# Fitting a nanobody to a HicB family nuclease

The site on this putative RNase H-like HicB family nuclease from Desulfobotulus posed a problem of mixed chemistry. Aromatic and aliphatic side chains lay among acidic ones, across strands, a loop and helices. A binder had to cover the nonpolar surface without stranding the polar groups beside it. Every structure and every effect on binding described here was computed, not measured.

Target sequence: MQYYYAVFEVGEEGFTEVYFPDIPGCVTFGKDWDEAFRMATDALAASLAGLDKKPTASPRENILSQTNGGDVVPVILDSRIMRSYEKSVRVNVSIPESLLREIDTFRGKHGKTRSGLLAEAISTYLEENAQA

Starting nanobody (VHH): QVQLQESGGGLVQAGGSLRLSCAASGSTSGIAGMGWYRQAPGKEREFVATISRKGRIEYADSVKGRFTISRDNAKNTVYLQMNSLKPEDTAVYYCAVPDADRLRSGGEYFYWGQGTQVTVSS

In silico complex, binder last:
Amino acid sequence: MQYYYAVFEVGEEGFTEVYFPDIPGCVTFGKDWDEAFRMATDALAASLAGLDKKPTASPRENILSQTNGGDVVPVILDSRIMRSYEKSVRVNVSIPESLLREIDTFRGKHGKTRSGLLAEAISTYLEENAQA
Amino acid sequence: QVQLQESGGGLVQAGGSLRLSCAASGSTSGIAGMGWYRQAPGKEREFVATISRKGRIEYADSVKGRFTISRDNAKNTVYLQMNSLKPEDTAVYYCAVPDADRLRSGGEYFYWGQGTQVTVSS
């Protein structure tokens, strides 16, 4: 499990700002702590997507020595989110007609494209079976 | 939605200076951090500098001491003063702000400007 420490600071007007000391330029914010945490997970994955070599994650003690207040929070690098930022490649597939109808019905209710739904479903399947 | 308008790029001789500006407009309430990134031909986009709403500043090592980032919160504008320019600084420079709606809308992580070309001749 890979994670990086982020620093959460409550700013003016109640917004929470987030930065990652180990990843210069990886910054985000939220209107409150909960939104800031969700945004931090997304920002971390987006910043590292497609990198051959990822930055070394510092121990919490090193992060604490660099900060002047704020909350030091571990944020997991989410592989599904990272994949969503990667380049798409066009491929041809054959799908049973009745299953394709189910796909189209489901995605219509949830505002998704065929490609988006398929990528999410495949990512979920792969993650669930990674331990095989 | 946030729109970013960059200006100030151009051609300059080595050792010269340029000042880049980027104004944010649209749904600008609560813009926290603003920053600059650059992409040279054949290379990946790289971090240059960022400044938080509270004024916390980060620079890439390659530009420390030569570049200065600043912001005018009232105008939602970020500036990059680039001094002692080198040919290695030649790149398209992009302004960026975080997209607070990314998770809700499925949009890009950052809002990006169209970029402004900086060319430093020997």

Residues are numbered sequentially along each chain, not by an antibody scheme. A script chose the substitutions and built each variant on the incumbent, the best design up to that point.

## 1. Position 56

R to M at position 56, in CDR2, was predicted to diminish binding. The arginine had rested against target Y19, whereas the variant could not be placed reliably on the target. Methionine offered a similarly flexible chain without the charge, which may have mattered near the acidic strands.

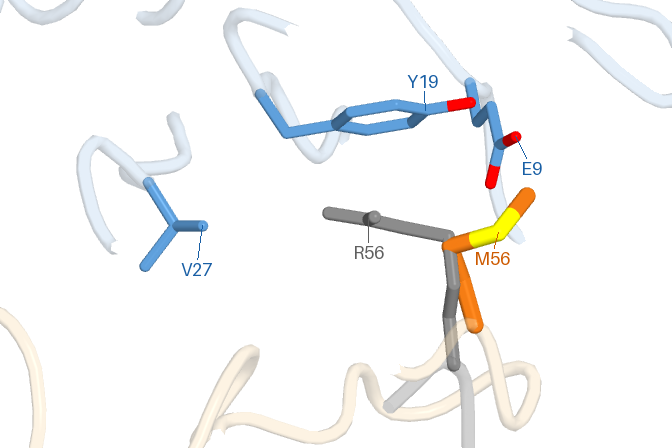
R to M at position 56 beside target E9, Y19 and V27, with the old side chain gray, the new one orange and target residues blue. The close-ups each come from a single predicted structure, whose polar contacts are dashed; some don't hold up in repeat predictions, and the text doesn't count them.

## 2. Positions 102 and 104

R to V at position 102 and R to F at position 104 together came out behind in the prediction. In CDR3, R102 had hydrogen-bonded to target S84 and Y85, and R104 had formed a salt bridge with target E35. Neither hydrocarbon side chain could supply such bonds, and no dependable complex emerged.

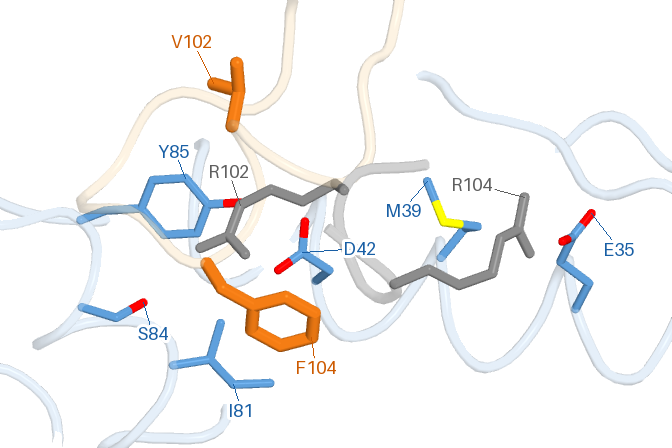
R to V at position 102 and R to F at position 104, laid onto the earlier pose, near target E35, S84 and Y85.

## 3. Positions 32 and 109

A to K at position 32, with Y to M at position 109, left predicted binding about level. In CDR1, the lysine kept the alanine's contacts with target E17 and F29 and added F15. In CDR3, Y109 had hydrogen-bonded to the backbone of target V27 and covered A43, A46 and Y85, while methionine reached only A43. Gains and losses may have cancelled, and the starting design remained the incumbent.

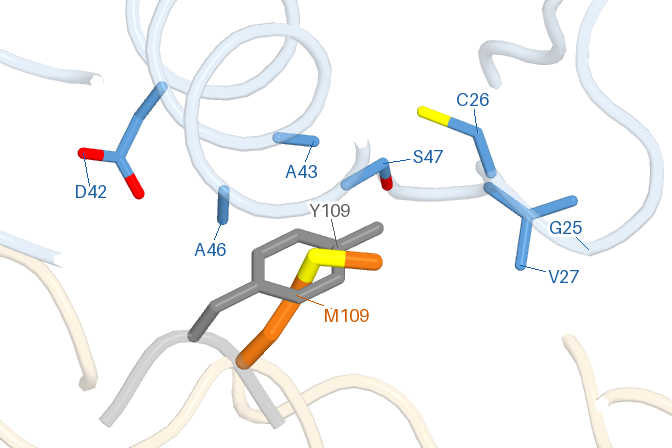
Y to M at position 109 near target V27, A43 and A46.

## 4. Positions 109 and 110

The variant with Y to L at position 109 and F to W at position 110 fell behind in the prediction. Its placement was uncertain. Leucine lacked the tyrosine's broad ring and hydroxyl, while tryptophan enlarged a residue that had only grazed target G25 and V27. Either could have spoiled the fit.

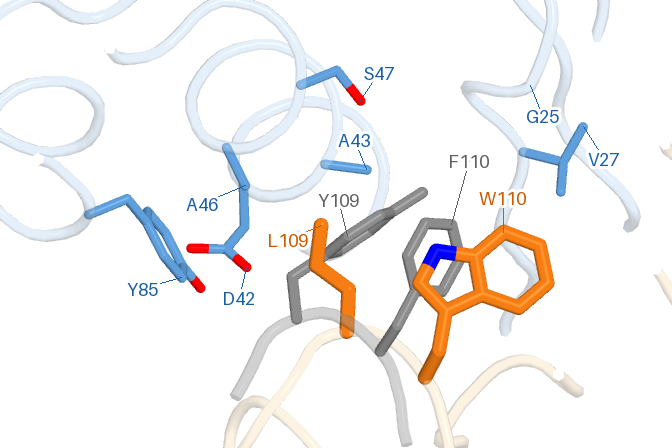
Y to L at position 109 and F to W at position 110 near target G25, V27, A43 and Y85.

## 5. Positions 32 and 56

Predicted binding diminished with A to N at position 32 and R to Y at position 56. No reliable complex was obtained. A polar amide had replaced the methyl group lying against target E17 and F29, and the residue beside target Y19 had again lost its charge. Their separate effects remained unknown.

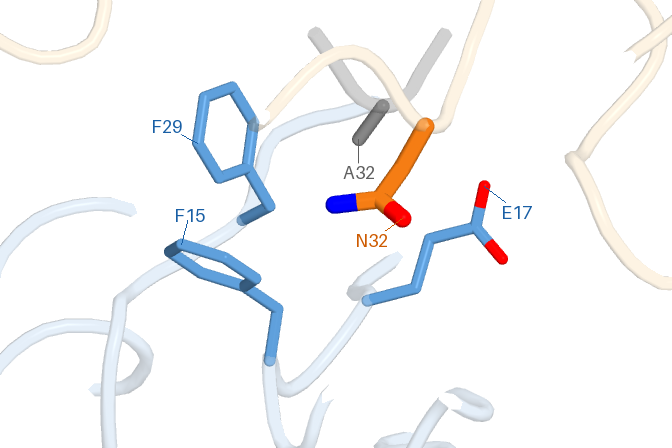
A to N at position 32 beside target F15, E17 and F29.

## 6. Position 52

S to K at position 52, in CDR2, came out behind in the prediction. The serine had only brushed target E17. Lysine might have paired with that carboxylate, yet the variant found no convincing placement. The longer chain perhaps cost more in crowding than its charge could repay.

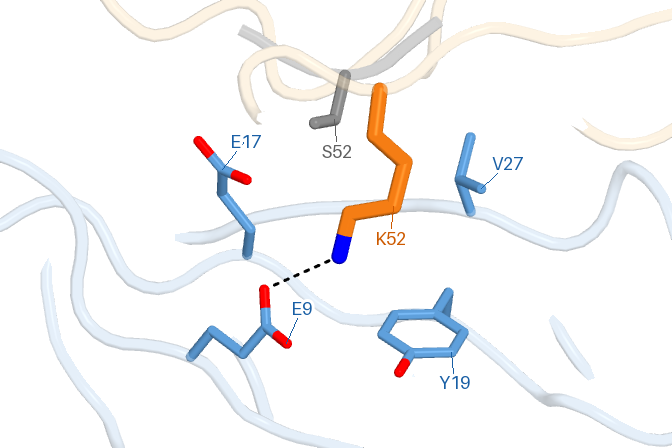
S to K at position 52 near target E9, E17, Y19 and V27.

## 7. Position 103

L to I at position 103, in CDR3, made little difference to predicted binding and was not kept. Leucine had lain against R38, M39 and D42 on a target helix, whereas isoleucine, branching nearer the backbone, retained only M39. The narrower footprint apparently sufficed.

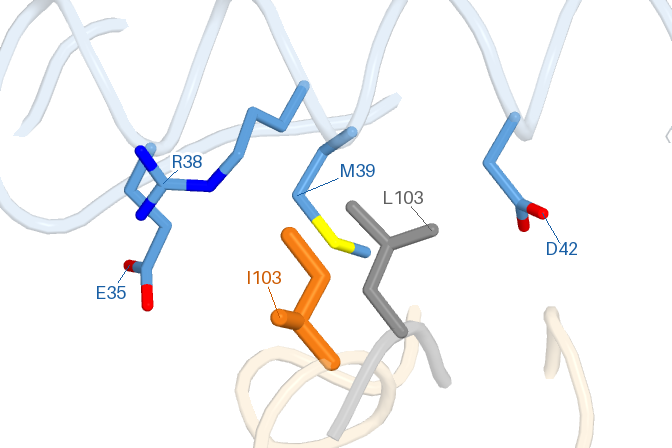
L to I at position 103 beside target R38, M39 and D42.

## 8. Positions 54 and 109

K to Y at position 54, with Y to F at position 109, was predicted to boost binding greatly, and this variant became the incumbent. In CDR2, K54 had hydrogen-bonded to the backbone of target V10. Y54 instead lay against target F15, E17 and F29, and its own backbone bonded to E17. F109 gave up the hydrogen bond to target V27 but still covered A43, A46 and Y85.

Nearby, binder A32 moved from target E17 toward V27 and T28, and framework Y37 lost its bond to target G25. The new aromatic cluster was a plausible source of the gain, although neither substitution was tested alone.

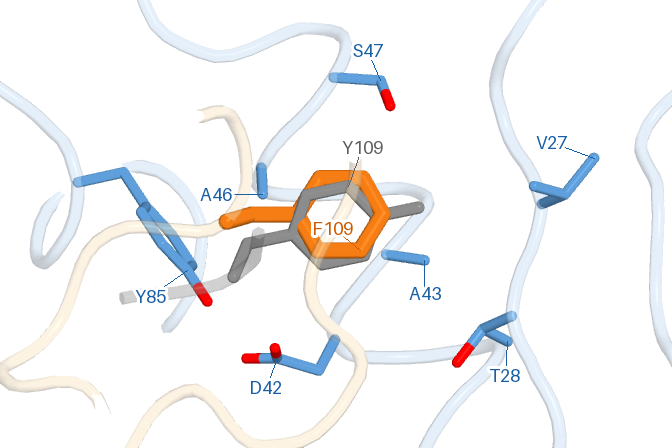
Y to F at position 109 among target V27, A43, A46 and Y85.

## 9. Position 98

P to Q at position 98, in CDR3, came out ahead in the prediction and was carried forward. In the incumbent, proline made only glancing contact with target G25 and V27. Glutamine rested against V27 and hydrogen-bonded to the G25 backbone. Its reach and amide tip probably let it serve both the nonpolar side chain and the exposed loop.

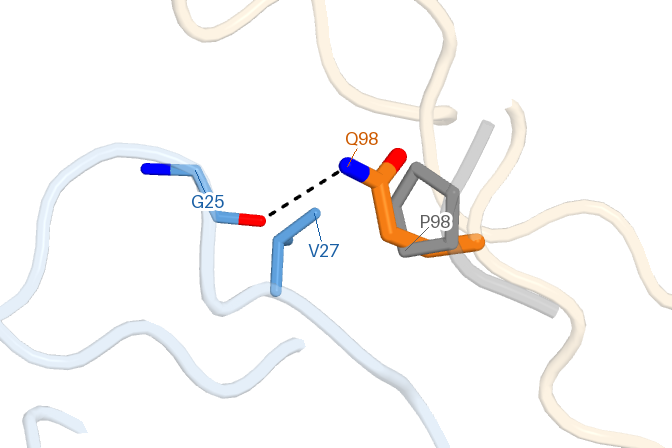
P to Q at position 98 beside target G25 and V27.

## 10. Positions 30, 102 and 106

G to S at position 30, R to F at position 102 and G to S at position 106 left the prediction essentially unchanged, so the incumbent stayed. Like the glycines, S30 merely skimmed target F29 and S106 made no lasting contact. R102 had by then formed a salt bridge with target D42 while bonding to Y85, and F102 lay against target E35 and M39 instead. Binder L103 lost contact with M39 and D42, and binder R104 lost its salt bridge to E35. New nonpolar contact may have offset these losses.

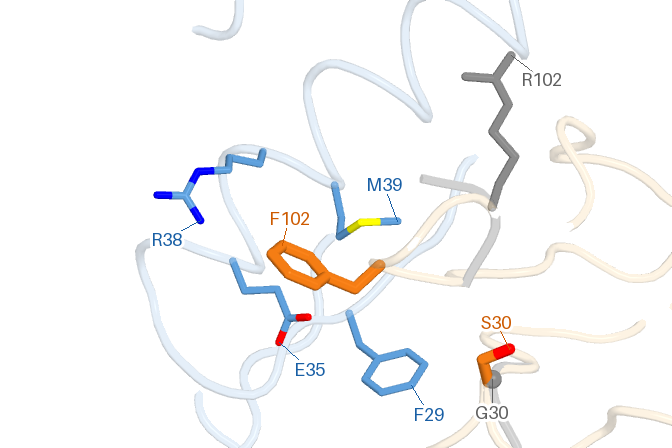
R to F at position 102 and G to S at position 30 near target F29, E35 and M39, with the old binder laid onto the new pose.

## 11. Positions 52 and 53

S to R at position 52 and R to Y at position 53, both in CDR2, were predicted to diminish binding. R52 replaced the serine's hydrogen bond to target E17 with salt bridges to E9 and E17. Y53 kept the arginine's contact with target F29 and added E13 and F15. However, binder Y54 parted from F29, and binder R56 from target Y19. The larger residues may have displaced useful neighbors, though the contacts did not clearly explain the outcome.

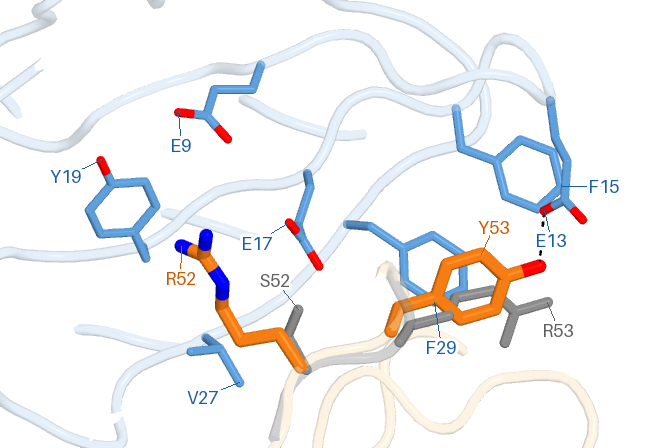
S to R at position 52 and R to Y at position 53 near target E9, E13, F15, E17 and F29.

## 12. Positions 53, 104 and 109

R to I at position 53, R to N at position 104 and F to L at position 109 came out far behind in the prediction. The variant had no trustworthy placement. It had shortened the side chain against target F29, removed the charge paired with target E35, and taken away the ring over target A43, A46 and Y85. No single loss could be blamed.

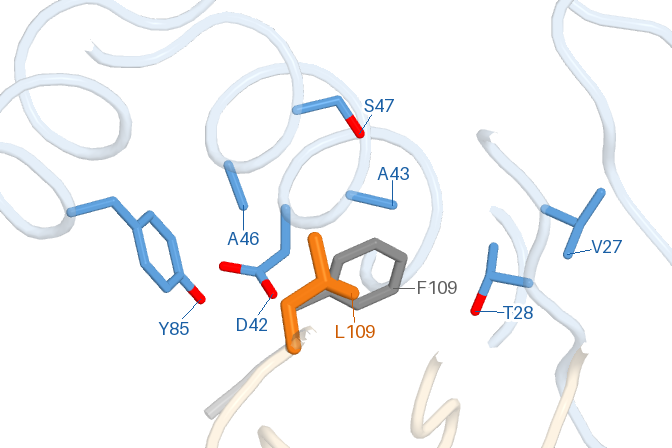
F to L at position 109 among target V27, A43, A46 and Y85.

## 13. Positions 53, 98 and 108

R to V at position 53, Q to V at position 98 and E to V at position 108 sharply diminished predicted binding. The complex could not be modelled reliably. Valine could neither reproduce the bond from Q98 to target G25 nor match the reach of R53, which had contacted target F29. Binder E108 had scarcely met target Y85, leaving its role unclear.

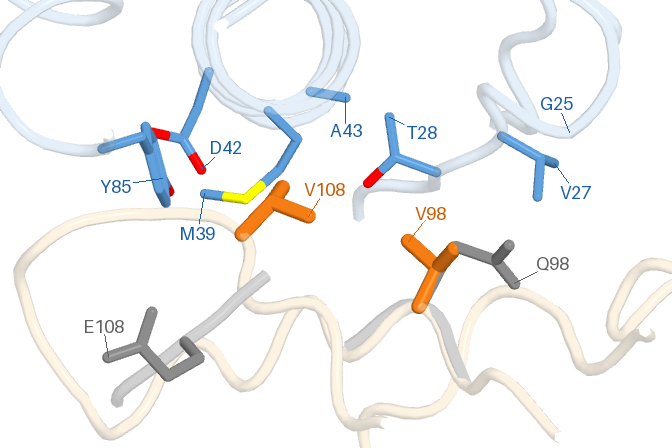
E to V at position 108 and Q to V at position 98, laid onto the earlier pose, near target G25, V27 and Y85.

## 14. Positions 33, 53 and 103

G to R at position 33, R to L at position 53 and L to I at position 103 finished far behind in the prediction. No dependable complex resulted. Isoleucine at 103 had been tolerated in the starting design, so suspicion fell on the other two substitutions. Arginine may have crowded target V27, which G33 had just grazed, or leucine may have suited target F29 and its acidic surroundings poorly.

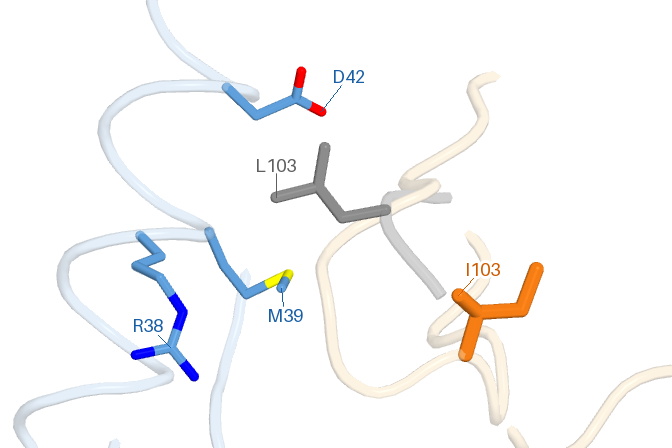
L to I at position 103, laid onto the earlier pose, beside target R38, M39 and D42.

## 15. Positions 30, 102 and 110

G to Y at position 30, R to Q at position 102 and F to Y at position 110 were predicted to boost binding, and all three passed into the new incumbent. Y30 settled against target F29, which glycine had hardly reached. Q102 traded the arginine's salt bridge with target D42 for a hydrogen bond and gave up Y85. Y110 kept the phenylalanine's contact with target S47 and added a hydrogen bond to it.

Elsewhere, binder Y54 gained target E12 and binder F109 gained target V27. A close approach of like charges, binder E44 and target D52, disappeared, as did the bond from binder E58 to target G25. Any of the favorable changes could have contributed.

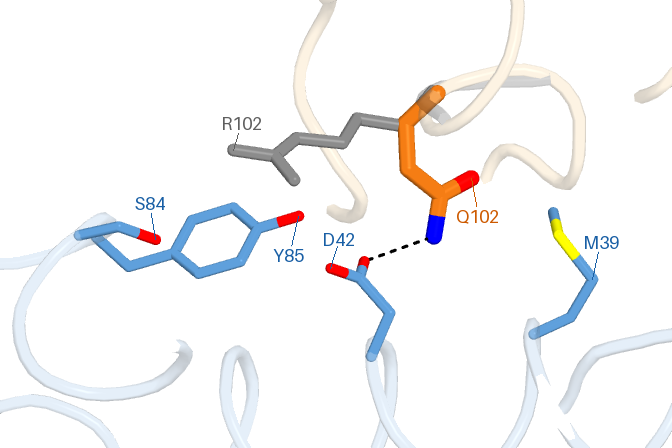
R to Q at position 102 near target M39, D42, S84 and Y85.

## 16. Position 52

S to N at position 52 came out far behind in the prediction. The serine had hydrogen-bonded to target E17, but the nanobody shifted and the asparagine ended up against target Y85. Binder Y54 lost target E12 and F29, and binder E58 lost target P24. Even a modest enlargement here seemed enough to upset the arrangement.

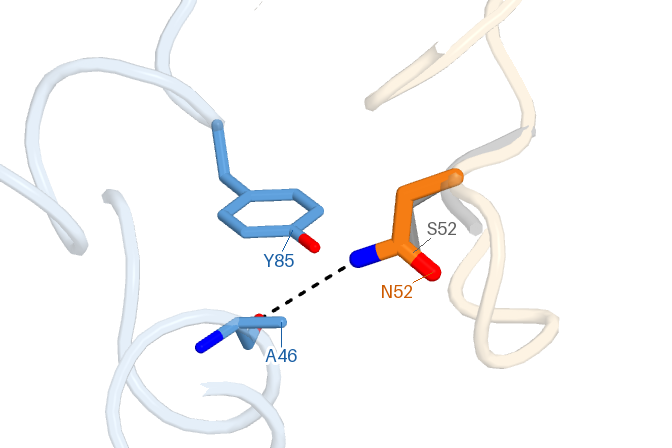
S to N at position 52 near target A46 and Y85, with the old binder laid onto the new pose.

## What the predictions favored

Variant 15 was the best design overall. It came out far ahead of the start in the prediction, with a confidently modelled interface, and carried the new residues Y30, Y54, Q98, Q102, F109 and Y110.

Final sequence: QVQLQESGGGLVQAGGSLRLSCAASGSTSYIAGMGWYRQAPGKEREFVATISRYGRIEYADSVKGRFTISRDNAKNTVYLQMNSLKPEDTAVYYCAVQDADQLRSGGEFYYWGQGTQVTVSS

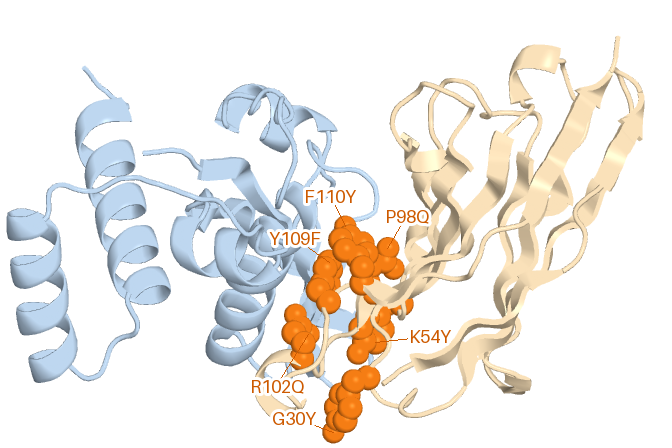
The final complex, with the target pale blue, the binder pale orange and side chains that differ from the start as orange spheres.

The predictions favored aromatic cover at two places: binder Y30 and Y54 around F29 on the target's strands, and binder F109 across target V27, A43 and A46. Between and around them, they favored neutral hydrogen-bonding groups, with binder Q98 meeting the target's G25 backbone, Q102 meeting D42 and Y110 meeting S47. Of these six substitutions, only Q98 was tested alone. Binder F47 covered the target's P24–G25 loop throughout the successful designs, and position 103 accepted either leucine or isoleucine against M39.

The predictions also favored keeping a small serine at binder position 52, beside target E17, and arginine at 56, against target Y19. They argued against larger residues at 52, even those able to form salt bridges. More tentatively, since other substitutions always accompanied them, they argued against replacing R53 or putting leucine at 109.